# Designing a minibinder against an Armatimonadota OmpH family protein

The target, an OmpH family outer membrane protein from an Armatimonadota bacterium: MVFQRWVGFSLAVLTFLLWGQAGAFAAADQNSKPGGIPLAFVDLDRVVAGYKEAANLTKQLEEYRASLQKQLDDLRAGALLDDKERQELESLQKIASPNEAQKKRLQELADLEAQREREMTELSNKPNLTEAEKARHTQLLNLLNAQNRRAQELNLRLSAEFEKRRQEADQKVRNAIEAAIVAVANEKGIDVVIDKKAVLFSKAGRDITDDVLAKLNASSTTPAK

The starting minibinder, 86 residues long: SAAAKLLRQNRNYLDANSDFLDELDPNDPDQMEVFREMLEKLRSGGDIGELKEKASKSSEKLGEALERFSEARNELNEAAEEAAAS

Structure prediction before any mutation:
Amino acid sequence: MVFQRWVGFSLAVLTFLLWGQAGAFAAADQNSKPGGIPLAFVDLDRVVAGYKEAANLTKQLEEYRASLQKQLDDLRAGALLDDKERQELESLQKIASPNEAQKKRLQELADLEAQREREMTELSNKPNLTEAEKARHTQLLNLLNAQNRRAQELNLRLSAEFEKRRQEADQKVRNAIEAAIVAVANEKGIDVVIDKKAVLFSKAGRDITDDVLAKLNASSTTPAK
Amino acid sequence: SAAAKLLRQNRNYLDANSDFLDELDPNDPDQMEVFREMLEKLRSGGDIGELKEKASKSSEKLGEALERFSEARNELNEAAEEAAAS
Repeated sequence: MVFQRWVGFSLAVLTFLLWGQAGAFAAADQNSKPGGIPLAFVDLDRVVAGYKEAANLTKQLEEYRASLQKQLDDLRAGALLDDKERQELESLQKIASPNEAQKKRLQELADLEAQREREMTELSNKPNLTEAEKARHTQLLNLLNAQNRRAQELNLRLSAEFEKRRQEADQKVRNAIEAAIVAVANEKGIDVVIDKKAVLFSKAGRDITDDVLAKLNASSTTPAK
Repeated sequence: SAAAKLLRQNRNYLDANSDFLDELDPNDPDQMEVFREMLEKLRSGGDIGELKEKASKSSEKLGEALERFSEARNELNEAAEEAAAS
């Protein structure tokens, strides 16, 4: 009995029967395998691209990188300032729209540095420095070296925090997508979800990408607190 | 002078560091692996120049920026040692 053996052993026979009816145009609910294994596809690239919180987190990371670069760029000034003067400079540099008094003070600190740069150049070129001149030259070199150490330390600290924030954002996005896929699968009675990029061929299959995106973006909230 | 060189190398270090960060694509996993390895070498005092070939495999521009940053860091450290000895 060829038919009875095929019903018992062959999934291909059941697949042909399903496709011979109207299954192709109803692909949203059609199983791709006989025997009732509910299977769906998700386009993970489209999910990531359409997930609004992922876009928000990417924007926050770019804002943080820009702030990191600004903090490093701000270290171009202050190399020839002592600790008190440098702390004052740093406070003034944080002001987005400095007033006229603050702009004047920024210029005074820049002029002080320019004066110390000229002094250091003169001492470097002068033969037979006195002990006081040697001490002053050493003091100015120590300011430069301290600034160089601060720049390297700041870069390491801020770059490590950037990578940490990127890893946390990536994990948050992955966890949310996985949870949304599970939620949609449970709501629709789906047992297996496959990334669309892993599929070499399929005549029909339920694509849940839009359902997953709707689930993800329905719970979107602005990080407020 | 040693002092003038040290000031110039400090600014060159900041420029090279900024240029490297501009070339880094945070969405490229291979580039971010290079970045993580660079951070570990910076933390341990290692030579970040060893990562140039790996960086260039993902992006030639990133490899070039990393090489310039490595050179700037080495020149800065050399200038600092010269200044301390003078």

The site was mostly helical. Binder helix 1 ran past target E117, M120, L144 to N155, and R65 to R76. The following loop lay near target R65 and F162, helix 2 covered target L156 to R166, and helix 4 reached target L141, N148 and Q152.

All structures and changes in binding described here were predicted, and none was measured. Each trial was compared with its parent, the best design up to that point.

## The helical binding face

Trial 1, L14->P, gave a large predicted loss. Binder L14 had rested against target L75 and R76, but the variant could not be placed reliably. Proline lacks a backbone NH and probably distorted helix 1, besides removing a hydrophobic contact.

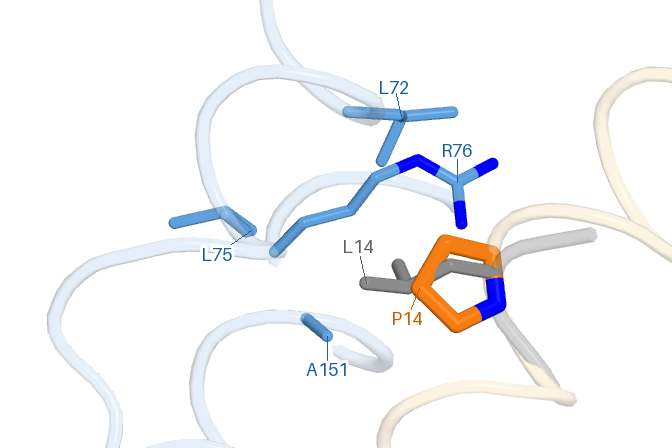
L14->P laid onto the parent's pose near target L72, L75 and R76, with the old side chain gray, the new one orange and target residues blue. Throughout, dashed lines are the polar contacts of just the one model drawn; only those that persist from model to model count as bonds in the text.

With L7->A in trial 2, the modelled interaction became much weaker. Binder L7 had touched target E117 and L144, and without it no dependable binding arrangement emerged. Alanine suits helices, so lost nonpolar bulk is the likelier cause.

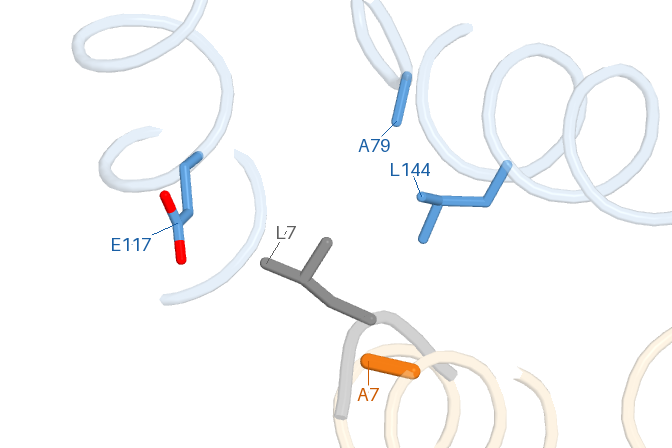
L7->A with target A79, E117 and L144.

In trial 3, L76->F made a far poorer predicted binder. The binder's leucine on helix 4 had lain against target N148, whereas the variant's position was uncertain. A rigid ring may have fitted this space badly.

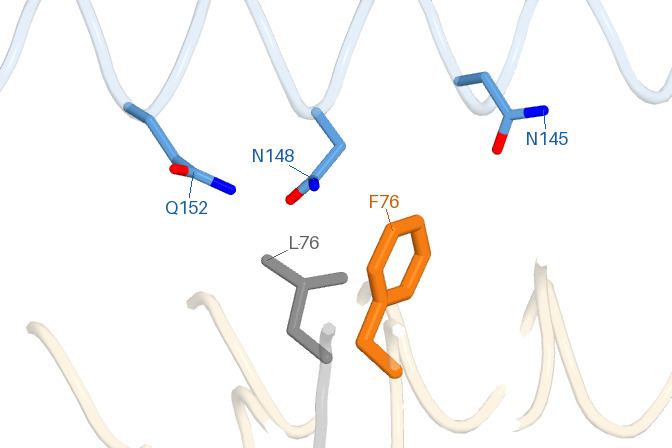
L76->F with target N145, N148 and Q152.

Trial 4, F35->Y, was predicted to impair binding severely. Binder F35, on helix 2, had contacted target S159 and F162. Tyrosine kept S159 and formed a hydrogen bond to it, but lost F162. The polar bond apparently could not repay the aromatic contact and the cost of taking a hydroxyl out of water.

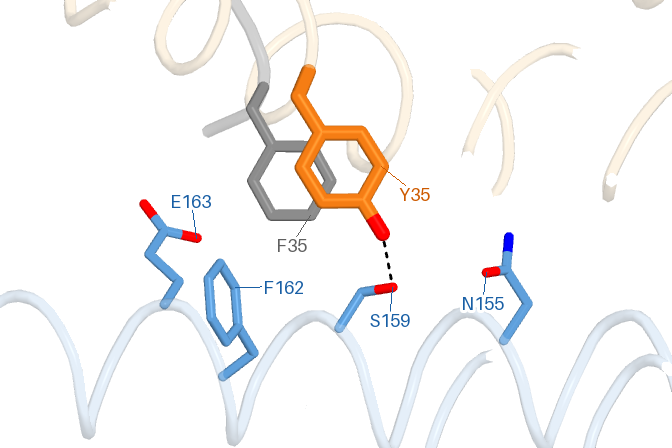
F35->Y with target N155, S159, F162 and E163.

The modelled interface deteriorated sharply with Y13->S in trial 5. Binder Y13 had extended from helix 1 over target A151 and Q152, and the serine variant found no trustworthy placement. A hydroxyl without the ring probably covered too little surface.

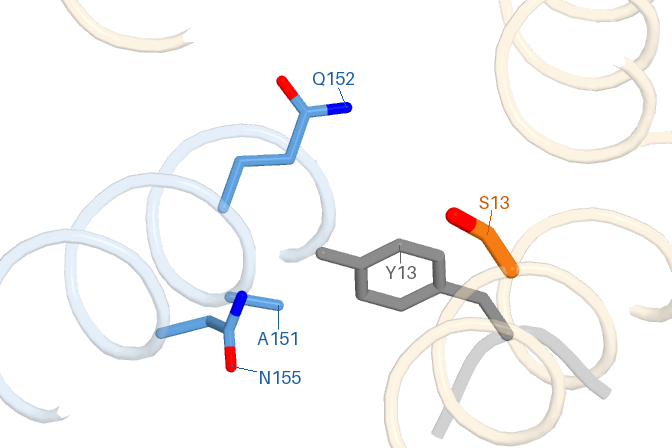
Y13->S with target A151, Q152 and N155.

Trial 6, Y13->D + A83->V, brought a large predicted loss. The original residues had touched target A151 and Q152, and target L141, respectively, but the variant's complex was too uncertain to interpret. Aspartate put a charge in place of a ring, and valine is less comfortable in a helix than alanine, so either could have contributed.

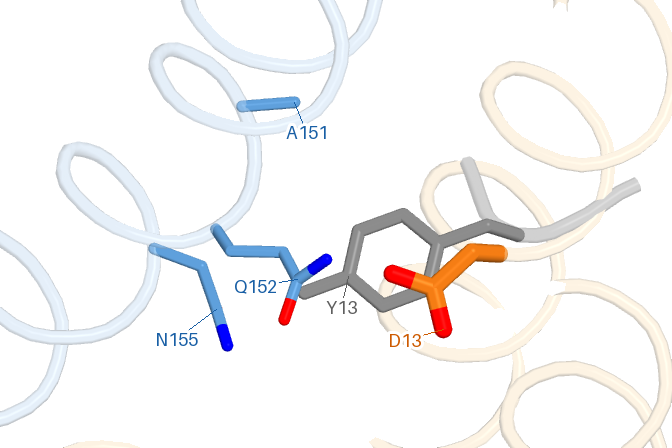
Y13->D laid onto the parent's pose near target A151, Q152 and N155.

R43->A, in trial 7, made the modelled interaction weaker. Binder R43 on helix 2 had leaned on target L156, which alanine only grazed, and the hydrogen bond from binder D22 to target Q69 also disappeared. Arginine's long aliphatic stem had probably served as nonpolar cover for the leucine.

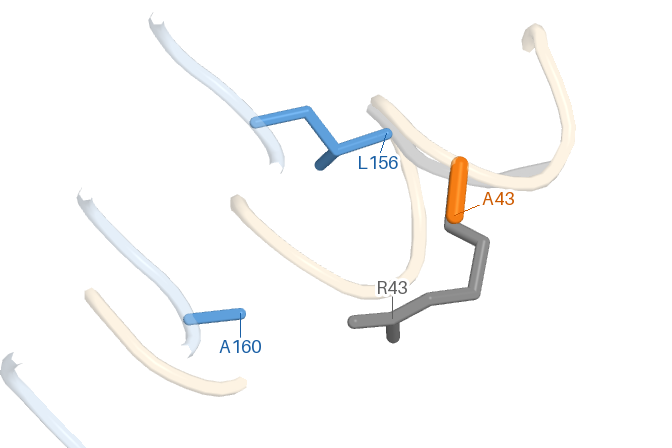
R43->A with target L156 and A160.

Trial 8, Y13->L, yielded a much poorer predicted binder. No reliable complex replaced the one in which tyrosine met target A151 and Q152. Together with the serine result, this suggested that neither hydrophobicity nor a hydroxyl alone could stand in for tyrosine's broad ring and polar tip. The starting design remained the parent.

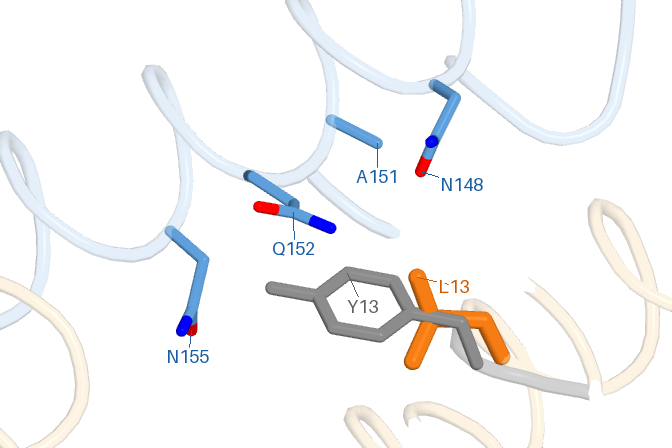
Y13->L with target N148, A151, Q152 and N155.

## The loop and the end of helix 1

Trial 9, N27->F, was predicted to improve binding. Binder N27, in the loop after helix 1, had made no consistent contact. Phenylalanine reached target R5, W6, T58 and L61, and its backbone formed a hydrogen bond with that of target F9. Neighbouring binder P26 also gained target L61. The ring probably buried aromatic and aliphatic surface that asparagine had left unused, and this variant became the parent.

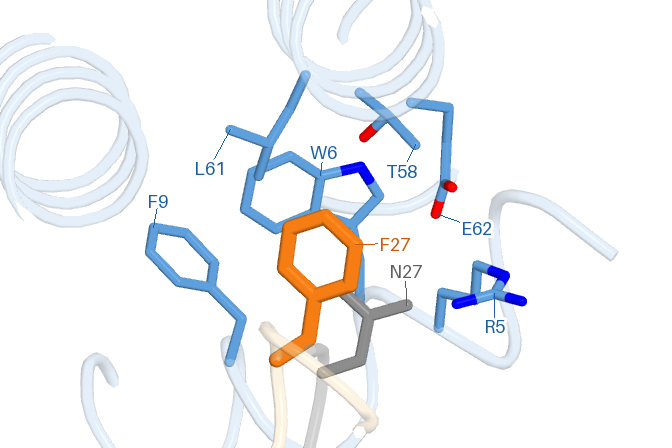
N27->F with target R5, W6, F9, T58, L61 and E62.

P26->I in trial 10 led to a large predicted loss. Binder P26 had nestled among target L61, R65, F162 and R166, while isoleucine kept the hydrophobic residues and lost the arginines. Proline's compact ring may have fitted better while also holding the loop in shape.

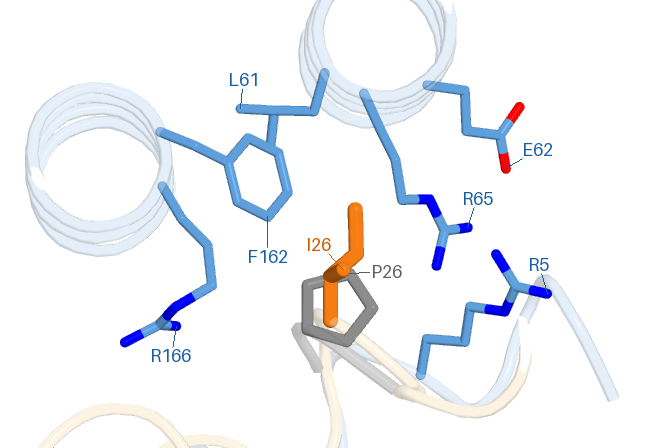
P26->I with target L61, R65, F162 and R166.

Trial 11, S18->R, left predicted binding essentially unchanged. Binder S18 on helix 1 had made a backbone hydrogen bond to target Q69. Arginine instead lay against Q69 and formed a salt bridge with target D73. Elsewhere, binder L39 replaced L42 against target L156, binder L21 lost target Q69, and binder P26 lost target L61. These changes may have offset the salt bridge, and the parent was kept.

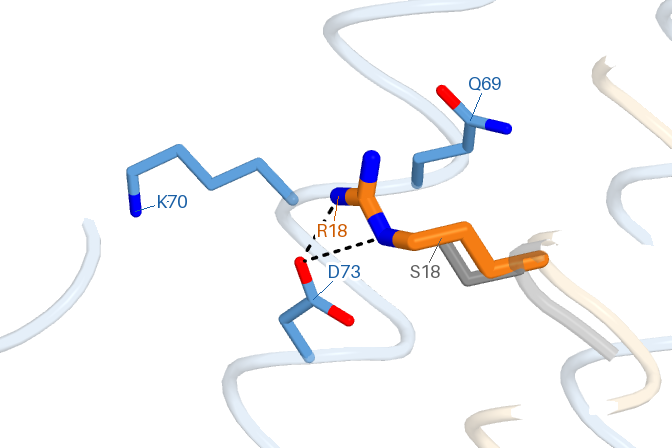
S18->R with target Q69, K70 and D73.

## Helix 4, the loop and helix 1

Trial 12 repeated L76->F on the parent carrying F27, and the modelled interface again deteriorated greatly. Phenylalanine touched target N148 as leucine had, but binder P26 lost target L61 and binder L42 lost target L156. The local contact did not explain the outcome, although the distant losses could mean that the ring shifted the binder.

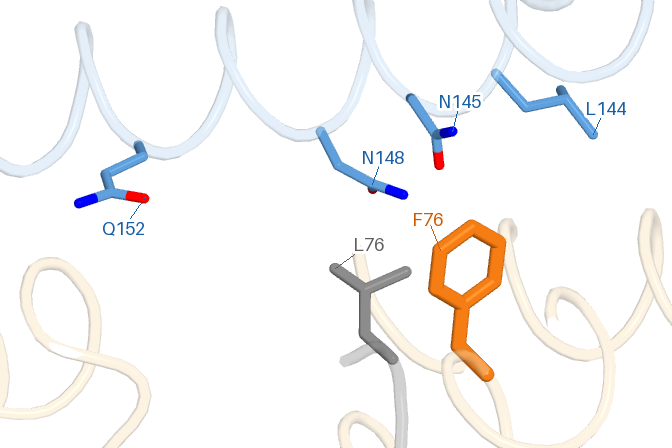
L76->F with target L144, N145, N148 and Q152.

In trial 13, S18->R + P26->I was predicted to impair binding. Binder R18 bridged to target D73 and kept the backbone bond to target Q69, while binder I26 again lacked target R65 and R166. Binder R11 also came against target R76, bringing like charges together. The single replacements pointed to I26 as the main liability, though the contacts did not clearly explain why this loss was milder than with I26 alone.

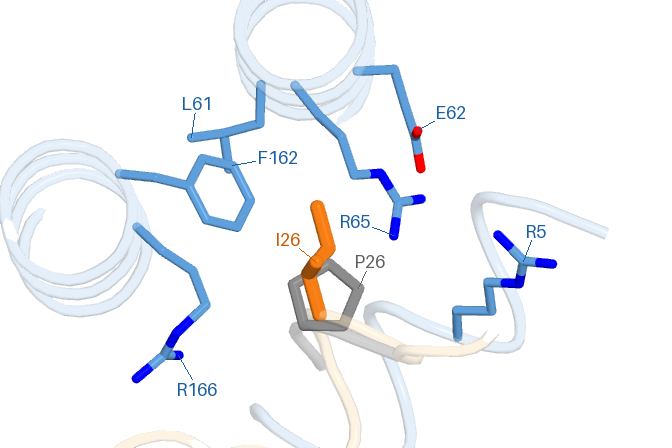
P26->I, from the variant also carrying S18->R, with target L61, R65, F162 and R166.

With A3->K in trial 14, the modelled interaction grew far weaker. Binder A3, near the start of helix 1, had sat against target M120. Lysine left it for target H137 and L141, suggesting that a long, charged side chain could not occupy alanine's niche.

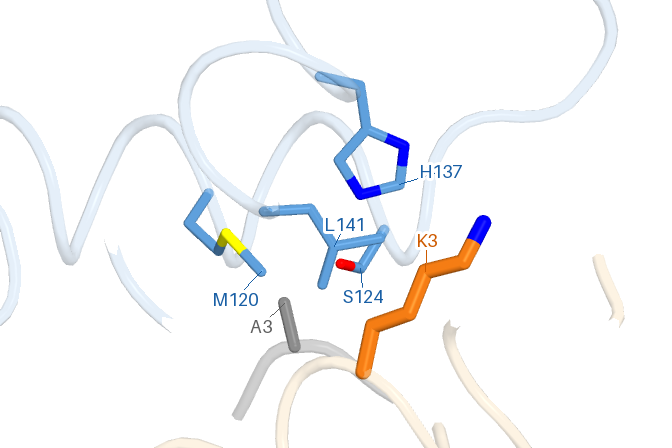
A3->K with target M120, S124, H137 and L141.

Trial 15, L76->A, produced a poorer predicted binder. Alanine scarcely reached target N148, and binder L42 lost target L156. New contacts from binder S1, A3 and L6 to target S124, L141 and N145, respectively, did not compensate. With alanine apparently too small and phenylalanine too bulky, leucine looked the best fit of the three.

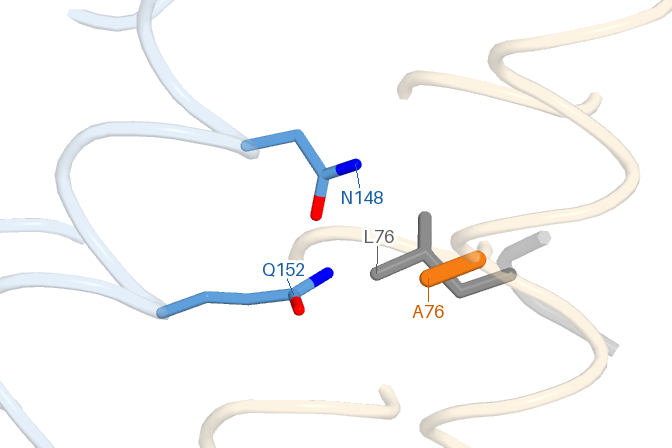
L76->A with target N148 and Q152.

Trial 16, N10->I + R73->Y, gave a predicted gain. In the parent, binder N10 on helix 1 had only brushed target Q147 and N148, whereas isoleucine settled against both. Binder position 73 on helix 4 made only marginal contact with target Q152 before and after. Along helix 1, Y13 gained a hydrogen bond to target N155, S18 gained another to target Q69, and L14 reached target L72. Closer seating of this helix is a plausible explanation, but neither replacement was tested alone. Both were carried forward.

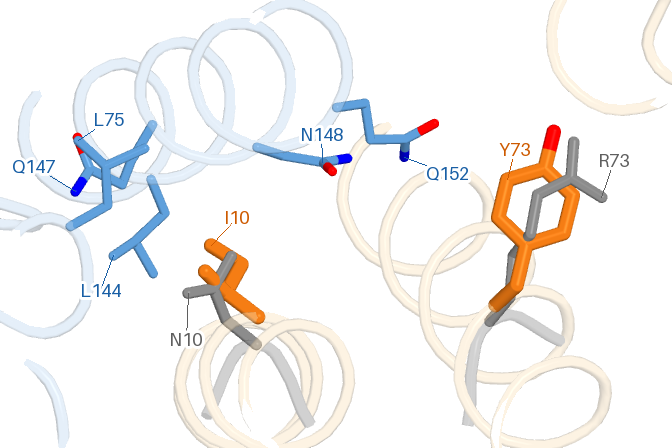
N10->I + R73->Y with target L75, L144, Q147, N148 and Q152.

## The resulting interface

The best design carried N10->I + N27->F + R73->Y. It was a far better predicted binder than the start, and its interface was modelled with confidence.

Its sequence: SAAAKLLRQIRNYLDANSDFLDELDPFDPDQMEVFREMLEKLRSGGDIGELKEKASKSSEKLGEALERFSEAYNELNEAAEEAAAS

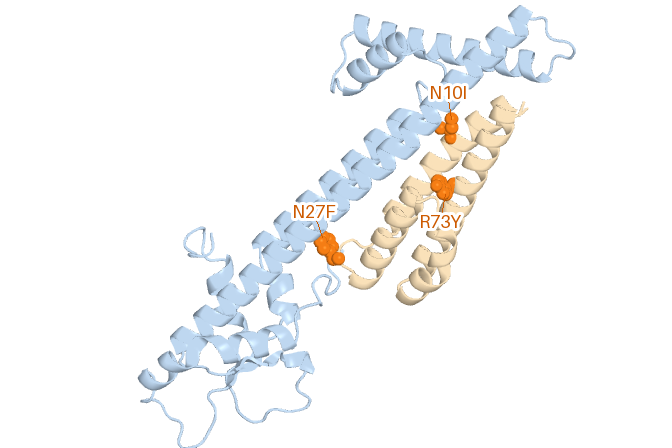
The final complex, with the target pale blue, the binder pale orange and the side chains that differ from the start as orange spheres.

The predictions favored close nonpolar coverage, even over polar target residues. On binder helix 1, that meant a small A3 at target M120, L7 at target E117 and L144, Y13 over target A151 and Q152, and L14 at target L75 and R76. Binder I10 fitted against target Q147 and N148, although its support came only together with Y73. Polar links from binder D15, N17 and D22 to target R76, N155 and Q69, respectively, were present in both the starting and final models but were never tested directly.

In the binder's loop, the models favored proline at 26 and an aromatic ring at 27, facing target R5, W6, T58 and L61. Elsewhere they preferred binder F35 beside target F162, a long side chain at 43 over target L156, and a medium-sized aliphatic one at 76 against target N148.

They argued against proline within helix 1, lysine at 3, isoleucine at 26, shrinking the side chains at 7, 13 or 43, and moving 76 to alanine or phenylalanine. A new hydrogen bond at 35 or salt bridge at 18 brought no predicted gain when existing contacts were lost with it.